Side-chain substitutions in a minibinder against a HAD family phosphatase

The target was a HAD family phosphatase from an Acidimicrobiales bacterium.

Target sequence: MITAAKPKAVVFDLGGVIVALGPATDIVGDRFRAEQEFWPRWLMSAAVRDFEGGRTTAAQFGERFVAEFELAMPGDELVERFRSWPQGLFEGAEALLTELARNDDLEIAALSNSNPLHWHEQRDAHKIRALFDRAFLSYELGVVKPDRAIFDAVTSALDVRPDEILFFDDNQLNVDGARAAGWTAVLAQGPGPCRAHLASLGLVTSDQGT

Starting binder sequence: MTKDEKLEILEKAIQDLGQAKFNLSRLINSEGVSEEIKEKLEEILEEVKSTKDKFFEIHKELVK

Folding the sequences together gives this model.
Amino acid sequence: MITAAKPKAVVFDLGGVIVALGPATDIVGDRFRAEQEFWPRWLMSAAVRDFEGGRTTAAQFGERFVAEFELAMPGDELVERFRSWPQGLFEGAEALLTELARNDDLEIAALSNSNPLHWHEQRDAHKIRALFDRAFLSYELGVVKPDRAIFDAVTSALDVRPDEILFFDDNQLNVDGARAAGWTAVLAQGPGPCRAHLASLGLVTSDQGT
Amino acid sequence: MTKDEKLEILEKAIQDLGQAKFNLSRLINSEGVSEEIKEKLEEILEEVKSTKDKFFEIHKELVK
């Protein structure tokens, strides 16, 4: 019988898993009327990848993003919309991470394609930062998910075997990248599916009243 | 020092205690550590956990 090994590290994506994001229309308005059209452009955006890879300033990001997406707003207005785009912790996220932290044998980390605006200034930033033992941020590492280099850097920093890492991300490309690096990775949107998986491992209780 | 700077220091302290907890657990569970040393490390681990919990509760109060 093949069973999953107990993890020594549990790693969470932030946006879409622990932290709620606003809709695309908060960033680009009516430029893209369907999320289906926006997200492929976002994922391929040089402006976004450079900013979240730590290669540009927020001002450069704003200017390059408005040009790349052909928006009729100034770059500094885009930056302000982007600054406020995260909506804070999902309901249940704080309780989940606090409960998980009671396990002595686990290190709890964030792994996020992120930037200084969000990490330091987003809604609930202080609460979010207090919930993790370590934070691995793309802009500090100089590489982004799903590139292999980011998973290798995190594995090295955690100093555990890759198969001892359990990762939750809401993006299938990131899950696939983590699996290719030898991690156990689970597609999860919001904290509910994370809790369900962790409860199946005996690491937290189920949703039924705790 | 601003409120935000004070909170960030506390957050760093909480994070450092979390890592200490994990490293102590790894040491306690390693081979070659005598039972006497394990007992001392377990007492220290409980103190780290208690201290981390206290800092977290203070942080919760300050963030409100």

All structures and effects on binding described here were computed, and none has been tested by experiment.

The first mutant combined L45D and D53N, and its predicted affinity was far lower than the starting design's. It could not be placed reliably on the target. Leu45, in the binder's second helix, had rested against target Asp104, while position 53 had no steady contact. An aspartate facing Asp104 may have been repelled, though neither substitution was tried alone.

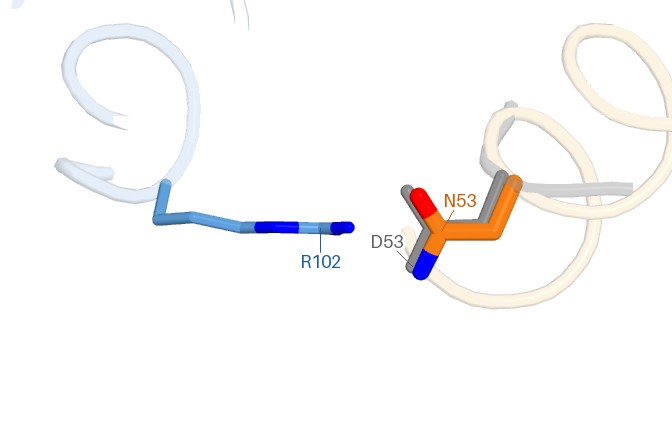
D53N overlaid on the earlier pose near target Arg102, with the old side chain gray, the new one orange and the target blue. Dashes in these pictures mark polar contacts in a single prediction; the discussion ignores those that don't recur across predictions.

E11F, in the first helix, also gave much lower predicted affinity. Binder Glu11 had hydrogen-bonded to target His126, formed a salt bridge with Arg129 and lain against Ala130. Phenylalanine can make neither polar bond, which probably explains why no dependable binding mode emerged.

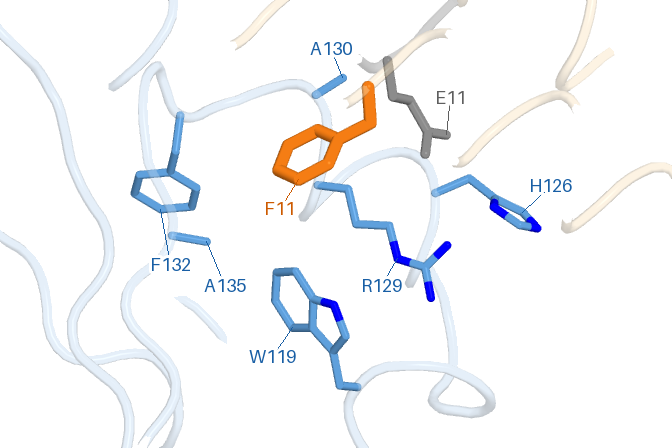
E11F with target Trp119, His126, Arg129 and Ala130.

With Q19N, K21F and F22G together, predicted affinity was again far lower. Binder Gln19 and Lys21 had hydrogen-bonded to the target backbone at Asp133 and Ala101, respectively, and binder Phe22 had nestled against target Lys8, Asp105, Leu106 and Glu107. Losing that ring looked costly, but the mutant's placement was uncertain and any of the three could have contributed.

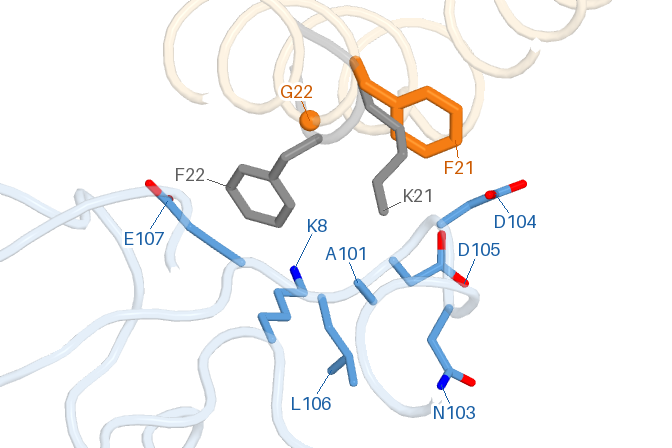
F22G and K21F overlaid on the earlier pose near target Lys8, Ala101 and Asn103 through Glu107.

I9L left predicted affinity about the same. Neither side chain touched the target steadily from this first-helix position. Hydrogen bonds appeared elsewhere, from binder Gln19 to target Arg134 and from binder Arg26 to the backbone of target Asp159, but brought no clear benefit. The starting design remained the current lead.

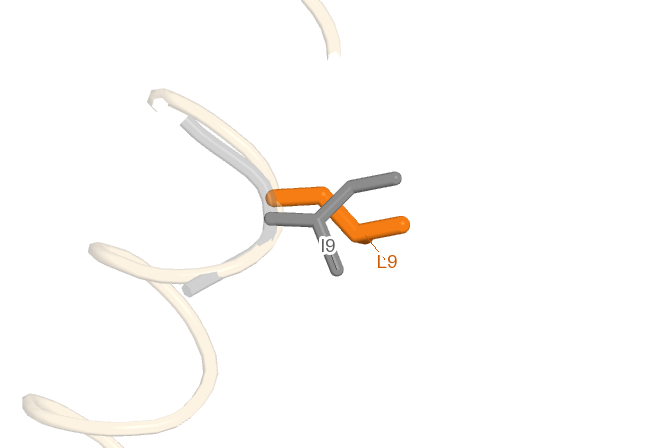
I9L, with no target residue close enough to show.

For the mutant carrying L7F, S25T and R26I, predicted affinity was far lower. Along the binder's first helix, Leu7 had leaned on target His126, Ser25 had grazed target Asp104 and Asp105, and Arg26 had formed a salt bridge with target Asp159. Isoleucine cannot keep that charge pair, and phenylalanine might crowd the histidine, but there was no trustworthy complex in which to check either idea.

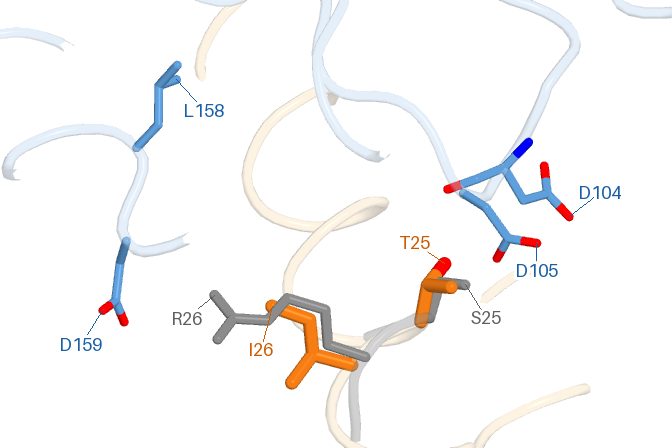
S25T and R26I overlaid on the earlier pose near target Asp104, Asp105, Leu158 and Asp159.

Q15N gave higher predicted affinity and became the current lead. Gln15, midway along the binder's first helix, had hydrogen-bonded to the backbone of target Arg129. Asparagine kept that bond and added another to the backbone of target Phe132, suggesting that an amide shorter by one methylene fitted this stretch better. Binder Gln19 also settled against target Asp133 and binder Asn29 bonded to target Asp105, while binder Val63 lost contact with target Lys127.

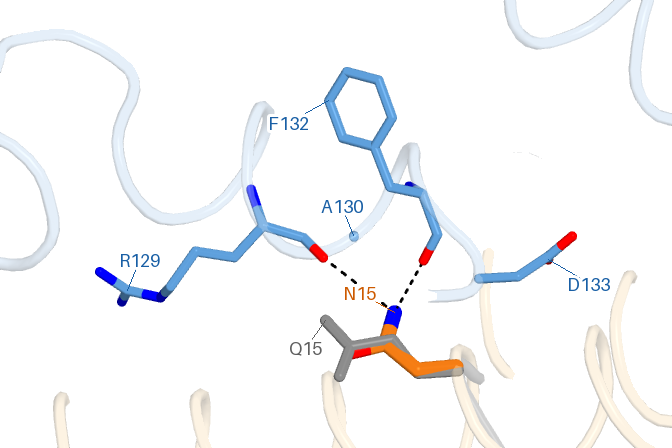
Q15N with target Arg129, Ala130, Phe132 and Asp133.

The next mutant, N15Q with F55T and V63A, had much lower predicted affinity than the current lead. Its position on the target was unresolved. Binder Phe55 had made no steady target contact, and binder Val63 had only brushed target His126. Undoing the asparagine probably cost something, and shrinking two hydrophobic side chains may have loosened the binder's own packing.

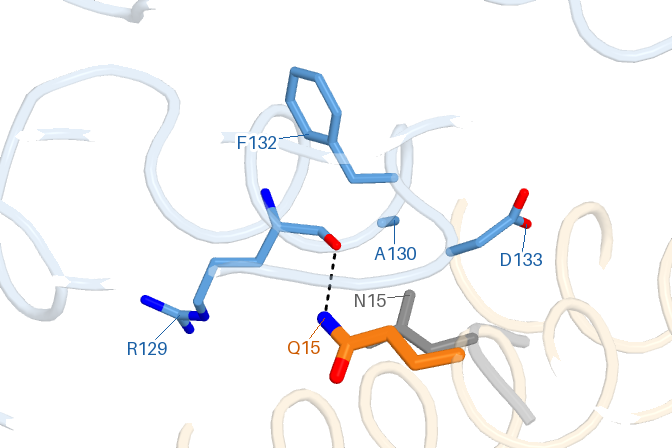
N15Q beside target Arg129, Ala130, Phe132 and Asp133.

Combining N15Q with L27I and N29K made predicted affinity lower. Binder Gln15 lacked the bond to the backbone of target Phe132, and position 27 stayed out of the interface. Binder Lys29 replaced a hydrogen bond to target Asp105 with a salt bridge. That pairing looked chemically sensible, but its own effect could not be separated from the reversion.

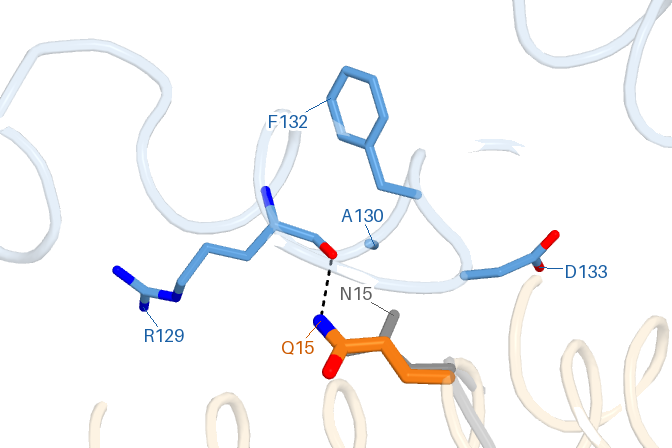
N15Q near target Arg129, Ala130, Phe132 and Asp133.

For N15Q, K52R and K64E, predicted affinity was far lower. Binder Arg52 gained a salt bridge with target Asp133, which the lysine had hardly reached, and the binder's terminal residue 64 had no steady contact either way. The bond to target Phe132 disappeared again, as did the packing of binder Gln19 against target Asp133. These changes did not fully explain so large a drop.

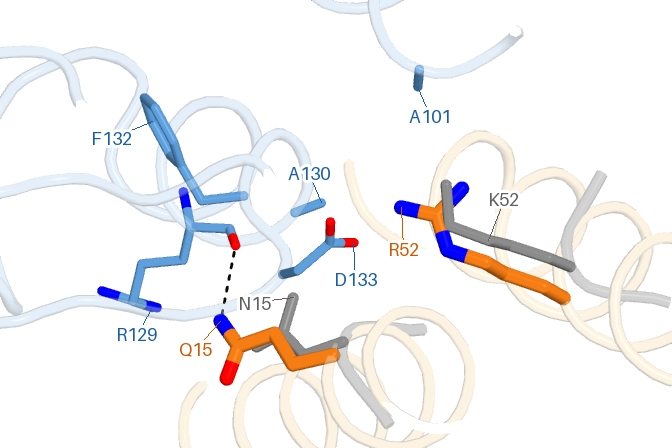
N15Q and K52R with target Ala101, Arg129, Phe132 and Asp133.

A mutant with N15F, K21Q and K52E likewise had far lower predicted affinity. No convincing complex was found. Phenylalanine could not make the backbone bonds of binder Asn15, glutamine might not reach target Ala101 as the lysine had, and glutamate would put a negative charge near target Asp133. Each was a plausible cause.

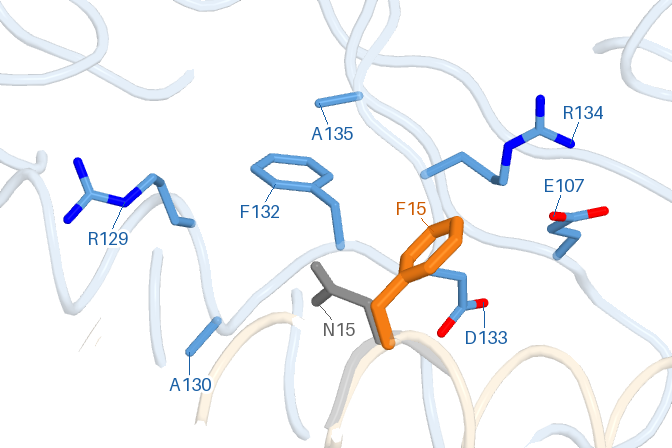
N15F overlaid on the earlier pose near target Glu107, Arg129, Phe132 and Asp133.

K60R and V63L together produced higher predicted affinity, and both were carried into the current lead. Near the end of the binder's second helix, Arg60 formed a salt bridge with target Glu94, where lysine had found no steady partner. Binder Leu63 lay against target His126 and Lys127, whereas valine had only skimmed the histidine. Extra reach may have helped at either position, even though binder Asn15 stopped packing against target Asp133.

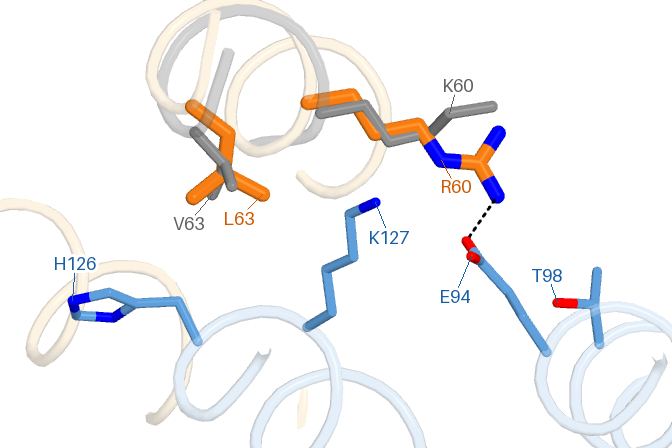
V63L and K60R with target Glu94, Thr98, His126 and Lys127.

G18Q sent predicted affinity far lower, and the mutant had no reliable placement. Gly18, in the binder's first helix, had made only glancing contact with target Asp133. The helix may pass so close to the target here that a glutamine side chain has no room.

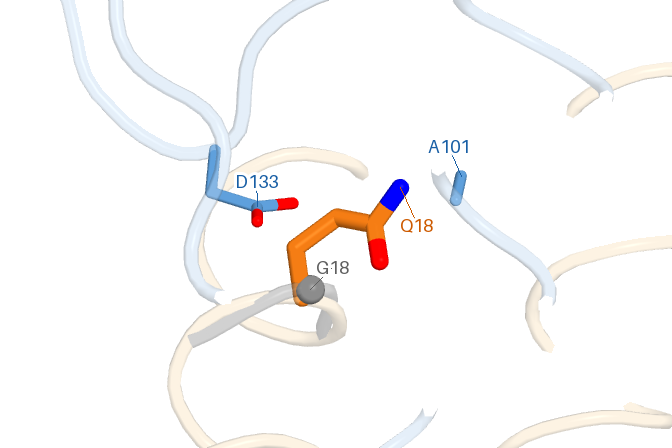
G18Q overlaid on the earlier pose near target Ala101 and Asp133.

With E11D, predicted affinity was lower. The aspartate kept the salt bridge to target Arg129, but the binder shifted, and its residues 4, 7 and 11 all left target His126. Binder Asp11 now bonded to target Trp119, and binder Leu7 met target His120. The shift also put binder Glu8 and Asp11 near target Glu140, and binder Asp4 near target Glu121, all like-charge pairings. Glutamate's length therefore seemed to matter along with its charge.

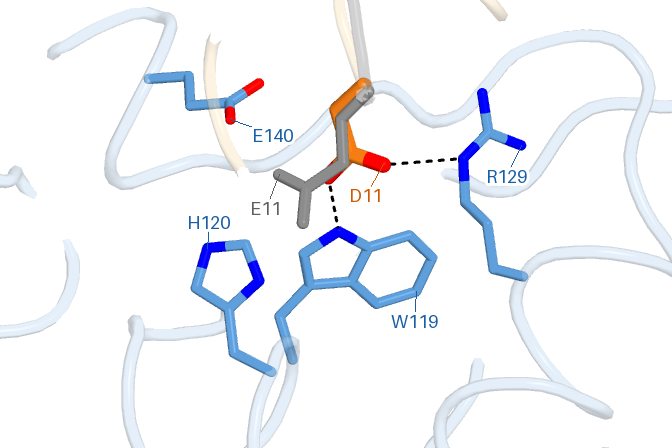
E11D with the old binder overlaid on the new pose, near target Trp119, His120, Arg129 and Glu140.

D16L moved predicted affinity higher and was kept in the current lead. The contacts offered no explanation, since neither residue steadily touched the target. Leucine favors helices more than aspartate does, so it may have stabilized the binder's first helix next to Asn15.

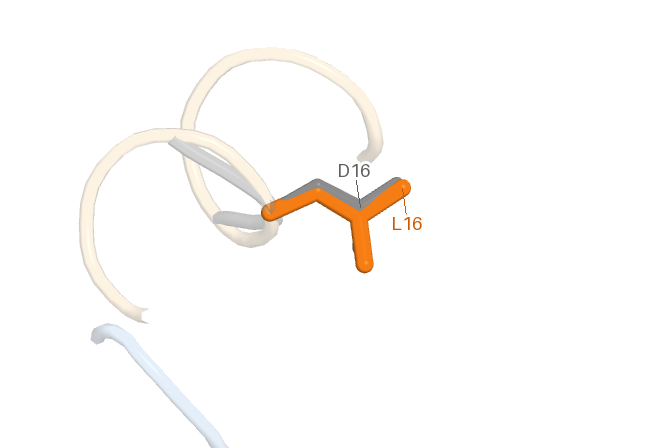
D16L, with no target residue near enough to draw.

The mutant with L27I, K40E and I44A also had higher predicted affinity, and all three substitutions joined the current lead. None of these binder positions held a steady target contact before or after. The benefit may have come from how the binder's two helices folded together, but it could not be assigned to any one substitution.

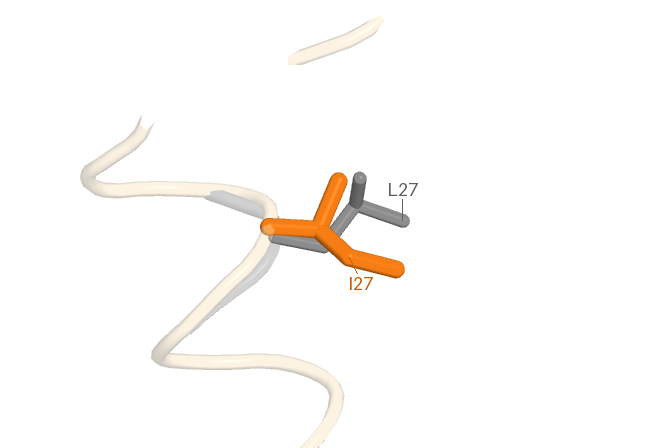
L27I, with no target residue close enough to appear.

After D4S, predicted affinity was essentially unchanged, and the current lead kept its aspartate. At the start of the binder's first helix, serine preserved the hydrogen bond to target His126 but no longer rested against it, while binder Phe56 gained contact with target Ala130. A small hydrogen-bonding side chain appeared sufficient here.

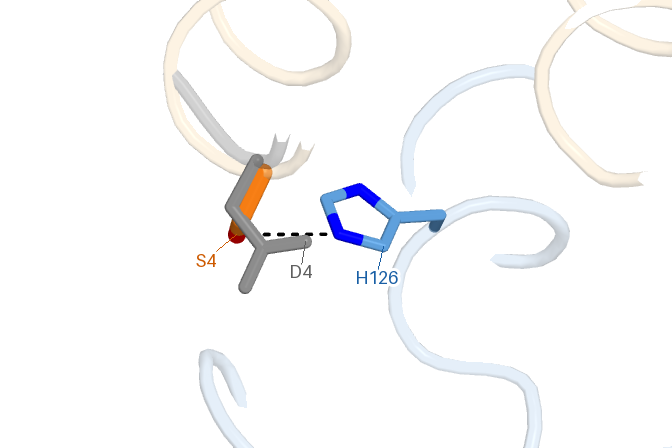
D4S beside target His126.

The best design overall carried Q15N, D16L, L27I, K40E, I44A, K60R and V63L. Its predicted affinity was far higher than the starting design's, and its interface was modeled with confidence.

Final binder sequence: MTKDEKLEILEKAINLLGQAKFNLSRIINSEGVSEEIKEELEEALEEVKSTKDKFFEIHRELLK

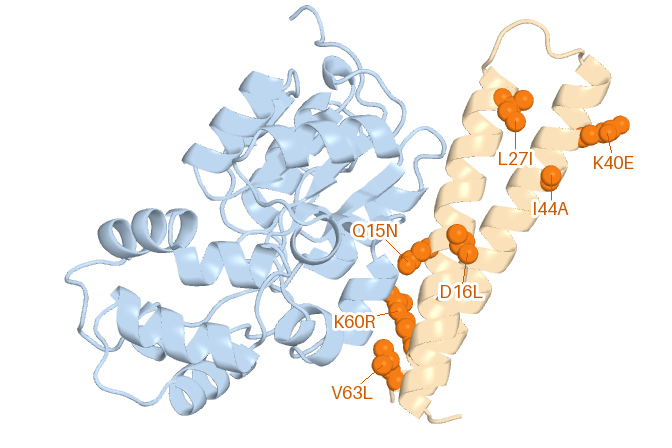
The whole final complex, with the target pale blue, the binder pale orange and the substituted side chains as orange spheres.

Against this target, the predictions favored a first helix with Glu11 reaching target His126 and Arg129, the short amide of Asn15 bonding to the target backbone at Arg129 and Phe132, and glycine at position 18. Single substitutions supported each of those choices, as well as leucine at position 16, outside the interface. Evidence from combined substitutions was less direct. It favored keeping binder Leu7 against target His126, the backbone-bonding side chains of binder Gln19 and Lys21, an aromatic ring at position 22, and binder Arg26 opposite target Asp159. In the second helix, it favored arginine at 60 for target Glu94 together with leucine at 63 for target His126 and Lys127.

The predictions argued against a shorter or aromatic side chain at binder position 11, a longer amide at 15 and added bulk at 18. More tentatively, they also argued against acidic residues at binder positions 45 and 52, which would face target Asp104 and Asp133.